# Fitting a nanobody to a VapC toxin

Our starting design was a 123-residue nanobody, seated against a largely helical face of a type II toxin-antitoxin system VapC family toxin from an unclassified Anabaena. All structures here were computed, and every statement about binding is a prediction from those models, not a measurement.

Target sequence, possibly a single domain: MKSEIIIDTSPLVAFIDKSDNFHEWTVEKWKNSRPPLFTCEAVIAESGFLLQNVHGGESAILSLLEAEVIKIPFNLSEEVTVIKQLMQQYQFPCL

Starting nanobody: QVQLVESGGGLVQAGGSLRLSCTASGRTDSIAAMAWFRQAPGKERDRVSAIFVDFGRTWYHDSVKGRFTISRDNAKNTVYLQMNSLKPEDTAVYYCAAEDYHAGFDEEYMDYWGQGTQVTVSS

Backbone model:
């Protein structure tokens, strides 16, 4: 069964920052998922800001995007219905 | 405390193939990604390819995409770079690198480096 997984800032930061209290749990959850994990530009920007004092944190976000472990959908206008539902349901800061 | 040893470099004619190997030893269970870099004479060291150990995802520089394939043998802690359709511009010292903190695969964030192996592609 394939399911699309959408990630927010907290799991992304916890995955990259080894000092985060939830780091090990987050890594294990991500190992059991099937990439790509979907996100948006606002989450990427927020995560980058929060990780700017973590060694390699901003570079790690970009590397995850380069390898398509995480992905921002290419055509936002065609995915607006899905994004609108998620913003209403989960308060994602995507727009 | 990870040591990386590259092998498989050499001289090959344009259009030929080589397979590079990089074997990791020591405390390898924390390695999150492994990568190949190369440095041509007079140029800065540049990214070639990477593999994320836990995700099975790979990355390729556009100049090698479709010609090079990175793969990993988990049982041997070994990463391979299969280089096909080689061109003279692929001539460089090839370096294996690894990181264990999910810091990505930019040069300044790699934690461990091999000594490099020379690849020379003649016309």

In simple sequential numbering, CDR2 laid F52, F55, R57 and W59 over a patch including target W30, P35, A67 and V69, while its D54 rested against target K31. In CDR3, Y101 met target K18 and H102 met target F15, while F105, D106 and Y109 lined the target stretch from H55 to E66. Framework residue R47 added a salt bridge to target E66.

Each candidate made one replacement in the current lead, the best nanobody up to that point.

## The S63 helix and its surroundings

We began with F52->Y, which was predicted to strengthen binding. Tyrosine kept the ring's contacts with target S63, A67 and V69 and also reached L64, suggesting that the slightly longer side chain filled this site better. It became the current lead.

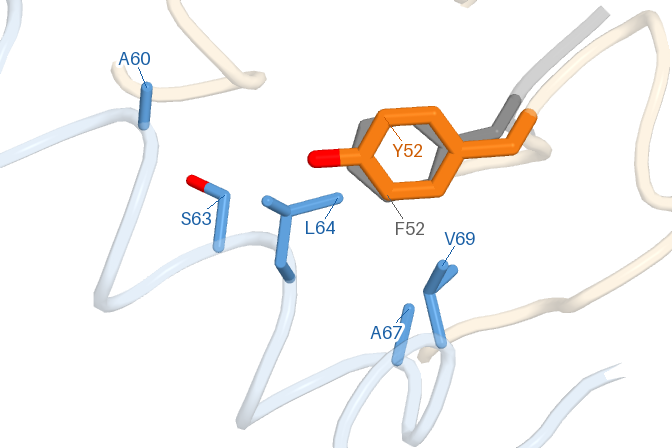
F52->Y beside target S63, L64, A67 and V69, with the old side chain gray, the new one orange and target residues blue. Only one of the repeated predictions is pictured each time, with dashes for its possible hydrogen bonds; some don't hold up in repeat predictions, and the text doesn't count them.

With F105->Y, the modelled interface deteriorated sharply. Phenylalanine had rested on target S63 and E66, with its backbone hydrogen-bonded to S63. The candidate could not be placed reliably, so poor tolerance of the added hydroxyl is only an inference.

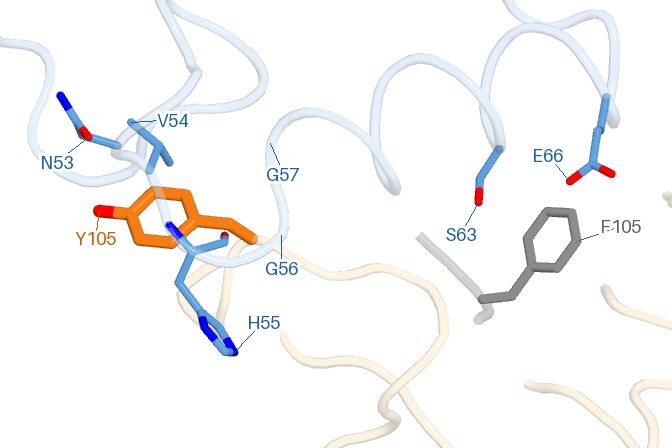
F105->Y overlaid on the earlier pose, near target H55, S63 and E66.

H102->E was predicted to weaken binding greatly. Histidine had lain against target F15 and V27, and no dependable pose emerged with glutamate. A carboxylate probably made a poor neighbour for those nonpolar side chains.

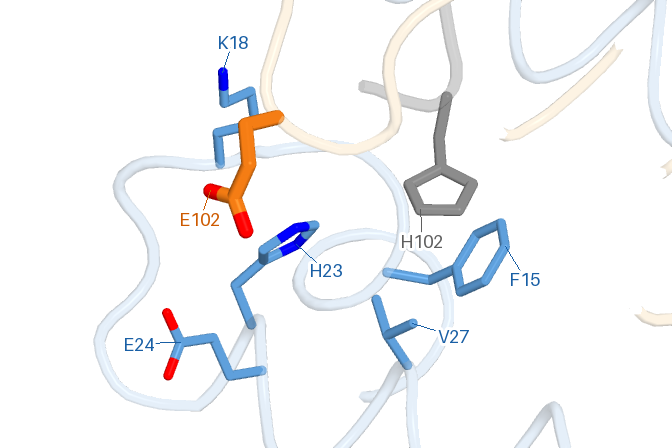
H102->E overlaid on the earlier pose, near target F15, H23 and V27.

For E107->F, the modelled interface deteriorated severely, leaving the nanobody's position uncertain. The glutamate had made no consistent contact with the target, so the contacts did not explain the loss.

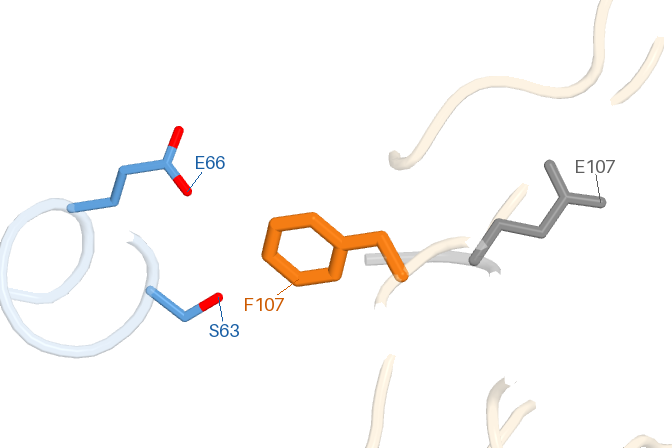
E107->F overlaid on the earlier pose, near target S63 and E66.

Next, F105->L was predicted to weaken binding. Leucine preserved the backbone hydrogen bond and packing at target S63 but lost touch with target E66. Although nanobody D106 no longer crowded that like charge, the relief apparently did not make up for the missing ring.

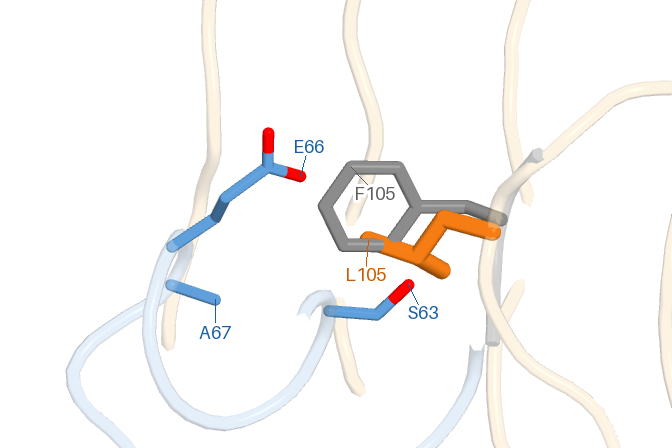
F105->L beside target S63, E66 and A67.

R57->A left predicted binding essentially unchanged. Arginine had covered target P35, A67 and V69, whereas alanine only grazed the latter two. That packing seemed dispensable, but the current lead kept arginine.

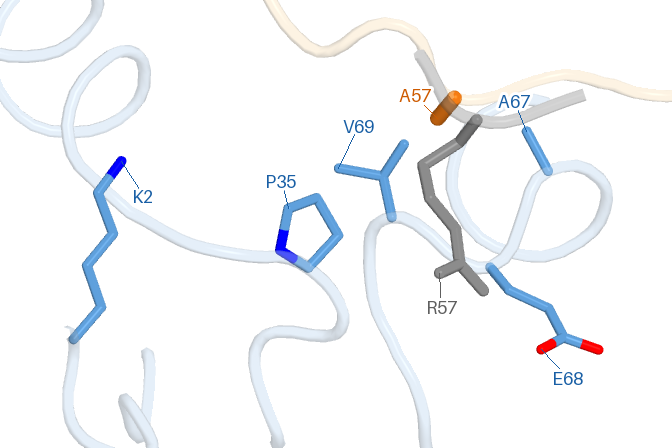
R57->A beside target P35, A67, E68 and V69.

## CDR3 around target E66

With D106->Y, the modelled interface improved. Aspartate had hydrogen-bonded to target S59 but held a negative charge near target E66. Tyrosine lay along target S59, L62 and E66 and hydrogen-bonded to E66, plausibly turning a repulsion into an attraction. It joined Y52 in the current lead.

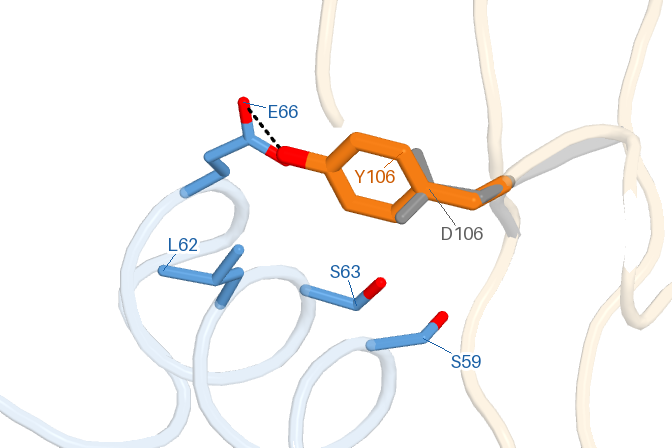
D106->Y beside target S59, L62 and E66.

On this background, E107->F was predicted to weaken binding drastically. Again the glutamate had no lasting target partner, and again the candidate lacked a trustworthy pose. An effect on loop shape was possible, but the contacts gave no answer.

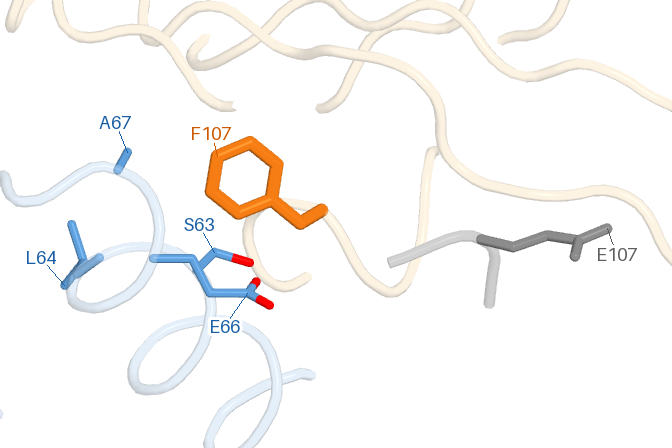
E107->F overlaid on the earlier pose, near target S63, L64, E66 and A67.

Y106->W made the modelled interface deteriorate sharply, with no reliable placement. Tryptophan is bulkier and lacks the hydroxyl, so it may have matched neither tyrosine's fit along target S59 and L62 nor its hydrogen bond to target E66.

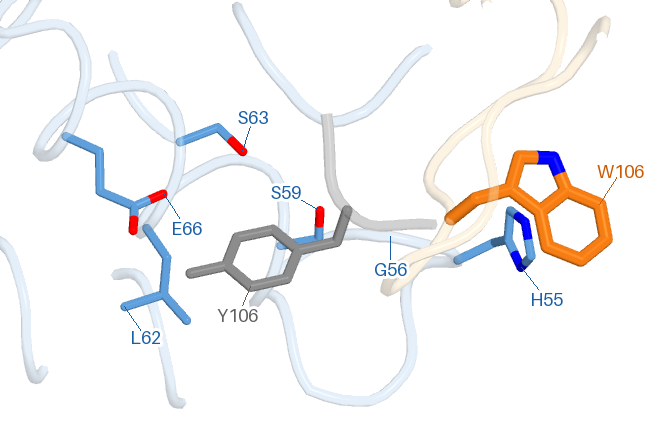
Y106->W overlaid on the earlier pose, near target S59, L62 and E66.

F105->Y, now next to nanobody Y106, was predicted to weaken binding greatly. Phenylalanine's packing and backbone hydrogen bond here involved only target S63, yet tyrosine still left the pose unresolved. The intolerance thus held with either neighbour.

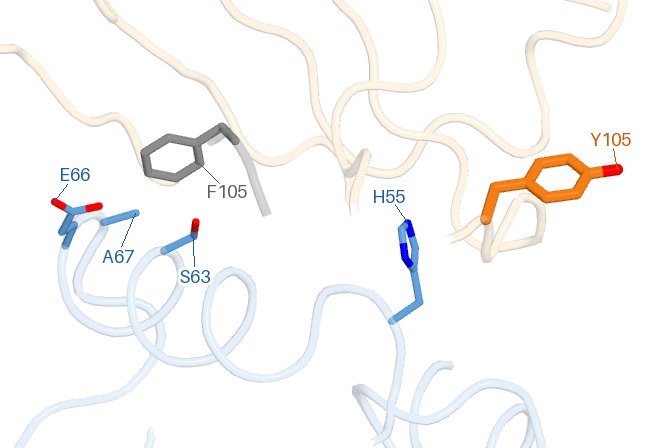
F105->Y overlaid on the earlier pose, near target H55, S63, E66 and A67.

## The target's lysines, K31 and K18

With D54->L, the modelled interface deteriorated. Both side chains leaned on target K31, so the contacts revealed no clear cause. Losing a negative charge near lysine may have mattered in this particular background.

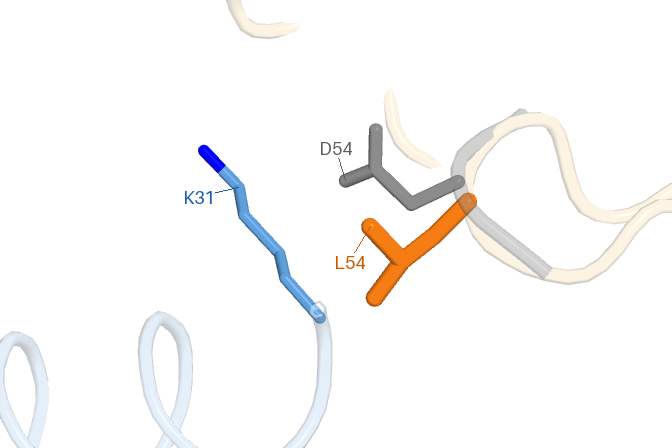
D54->L beside target K31.

Y101->E was predicted to strengthen binding. Tyrosine had simply rested against target K18; glutamate kept that contact and added a salt bridge, while nanobody H102 gained contact with target H23. Charge pairing was the likely benefit, and E101 entered the current lead.

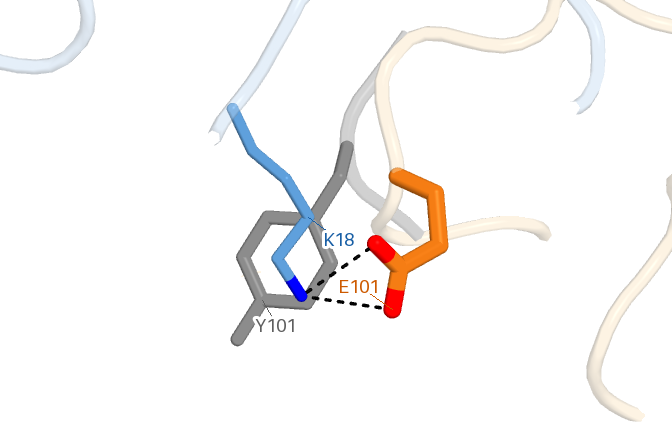
Y101->E beside target K18.

## Along the target helix from S59 to A67

After F105->G, the modelled interface deteriorated severely and no convincing pose remained. Glycine could in principle keep the backbone hydrogen bond to target S63, but it removed the ring that sat there and probably loosened the loop.

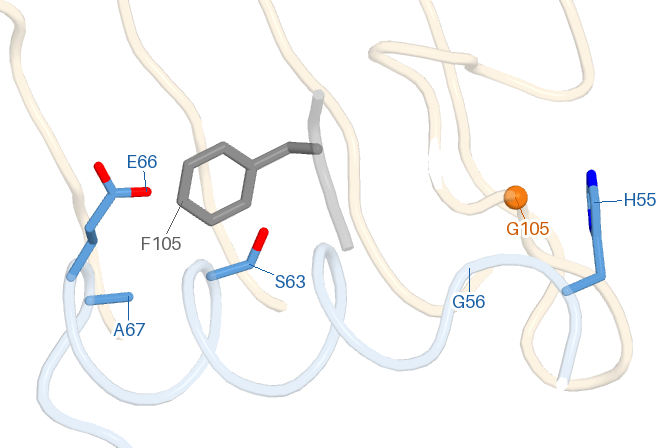
F105->G overlaid on the earlier pose, near target S63, E66 and A67.

W59->R was predicted to weaken binding by a wide margin. Tryptophan had spread across target E66 and A67. Arginine offered a charge complementary to that glutamate, yet gave no dependable pose, suggesting that the broad ring mattered more.

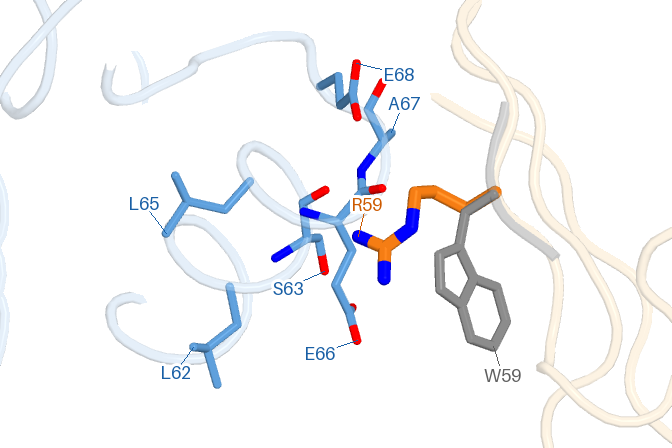
W59->R overlaid on the earlier pose, near target E66, A67 and E68.

With the reversion Y106->D, the modelled interface deteriorated. The hydrogen bond to target S59 returned, but so did the like charge near target E66, and tyrosine's contacts vanished. Nanobody R57 also lost a hydrogen bond to the backbone of target A67. This supported our earlier reading, and tyrosine stayed.

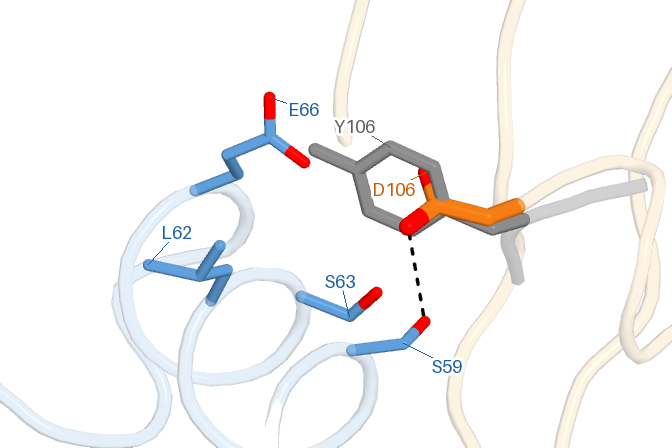
Y106->D beside target S59, L62 and E66.

## The CDR2 face

F55->L made little difference to predicted binding. Leucine held on to target W30 and V69 while giving up F15 and P35, so a smaller hydrophobic group seemed sufficient. The current lead retained phenylalanine.

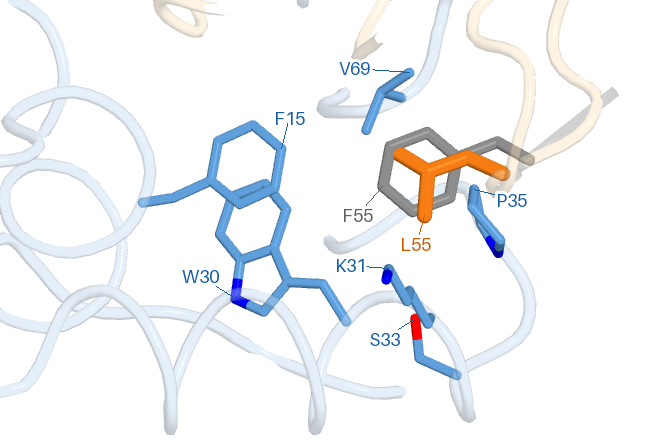
F55->L beside target F15, W30, P35 and V69.

With T58->V, the modelled interface held steady. Either residue merely brushed target E66 and A67, so threonine's hydroxyl probably contributed little. The replacement was not carried forward.

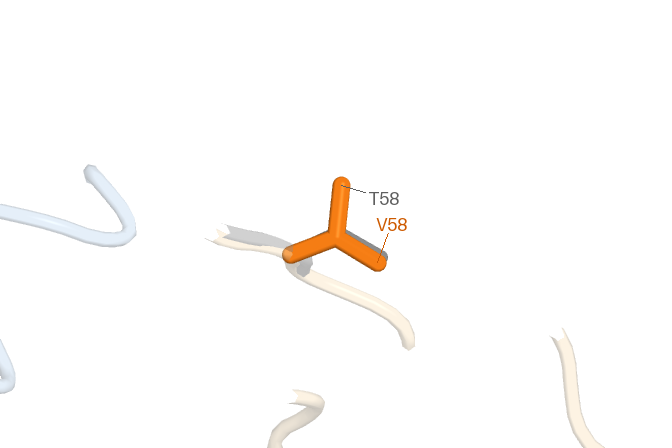
T58->V, with no target residue close enough to be drawn.

D54->L, this time with nanobody E101 present, left predicted binding about the same. Leucine still touched target K31 but lost the salt bridge that aspartate now made there, while nanobody H102 gained contact with target I16. Those changes may have offset each other, and aspartate remained.

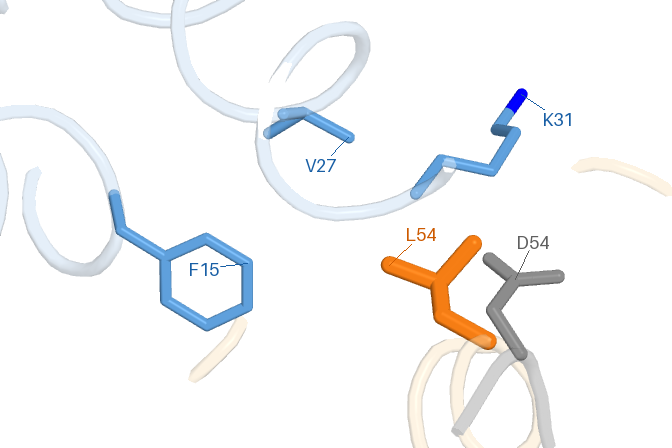
D54->L beside target F15, V27 and K31.

Y52->D was predicted to weaken binding greatly, and the candidate could not be positioned with confidence. Tyrosine had nestled among target S63, L64, A67 and V69, by now also hydrogen-bonding to the L64 backbone. A short, charged side chain presumably suited this mostly nonpolar site poorly.

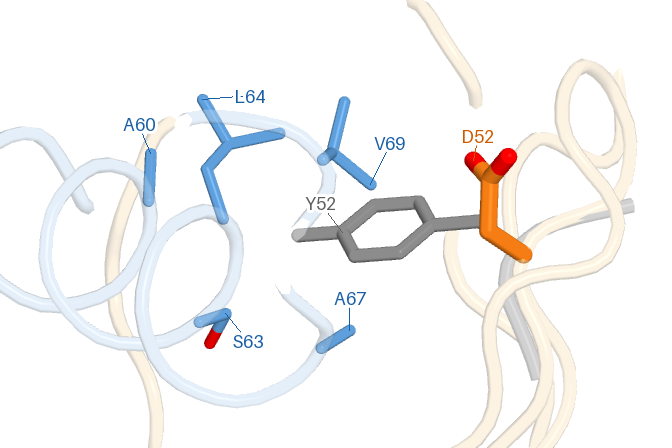
Y52->D overlaid on the earlier pose, near target S63, L64, A67 and V69.

## The whole interface

The best design overall carried F52->Y + Y101->E + D106->Y. Its interface was modelled with confidence, and together the replacements were predicted to strengthen binding greatly over the start.

Final nanobody: QVQLVESGGGLVQAGGSLRLSCTASGRTDSIAAMAWFRQAPGKERDRVSAIYVDFGRTWYHDSVKGRFTISRDNAKNTVYLQMNSLKPEDTAVYYCAAEDEHAGFYEEYMDYWGQGTQVTVSS

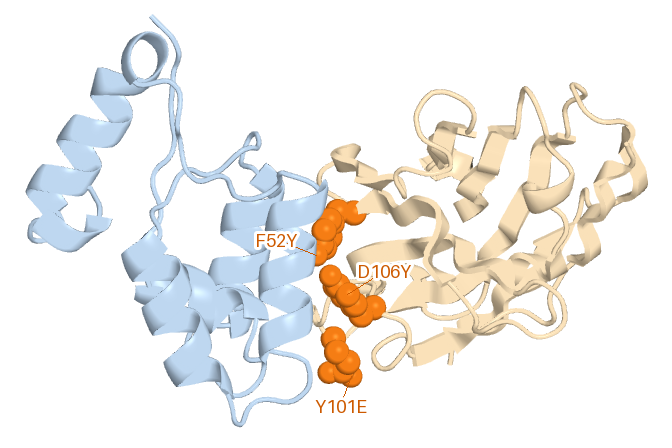
The final complex, with the target pale blue, the nanobody pale orange and side chains that differ from the start as orange spheres.

So what did this target want from a binder? The predictions favoured particular aromatic residues along its S59 to A67 helix. On the nanobody, these were Y52 reaching target L64, W59 covering target E66 and A67, F105 against target S63, and Y106 hydrogen-bonding to target E66. Beyond that helix, they favoured glutamate at nanobody position 101, opposite target K18, and keeping H102 against target F15 and V27.

The models tolerated leucine at nanobody position 55, alanine at 57 and valine at 58, each without gain, while leucine at 54 was neutral at best. They argued against acidic residues at 52, 102 and 106, arginine at 59, and shrinking the side chain at 105. Nor did just any ring serve: tyrosine at 105, tryptophan at 106 and phenylalanine at 107 were all predicted to weaken binding greatly.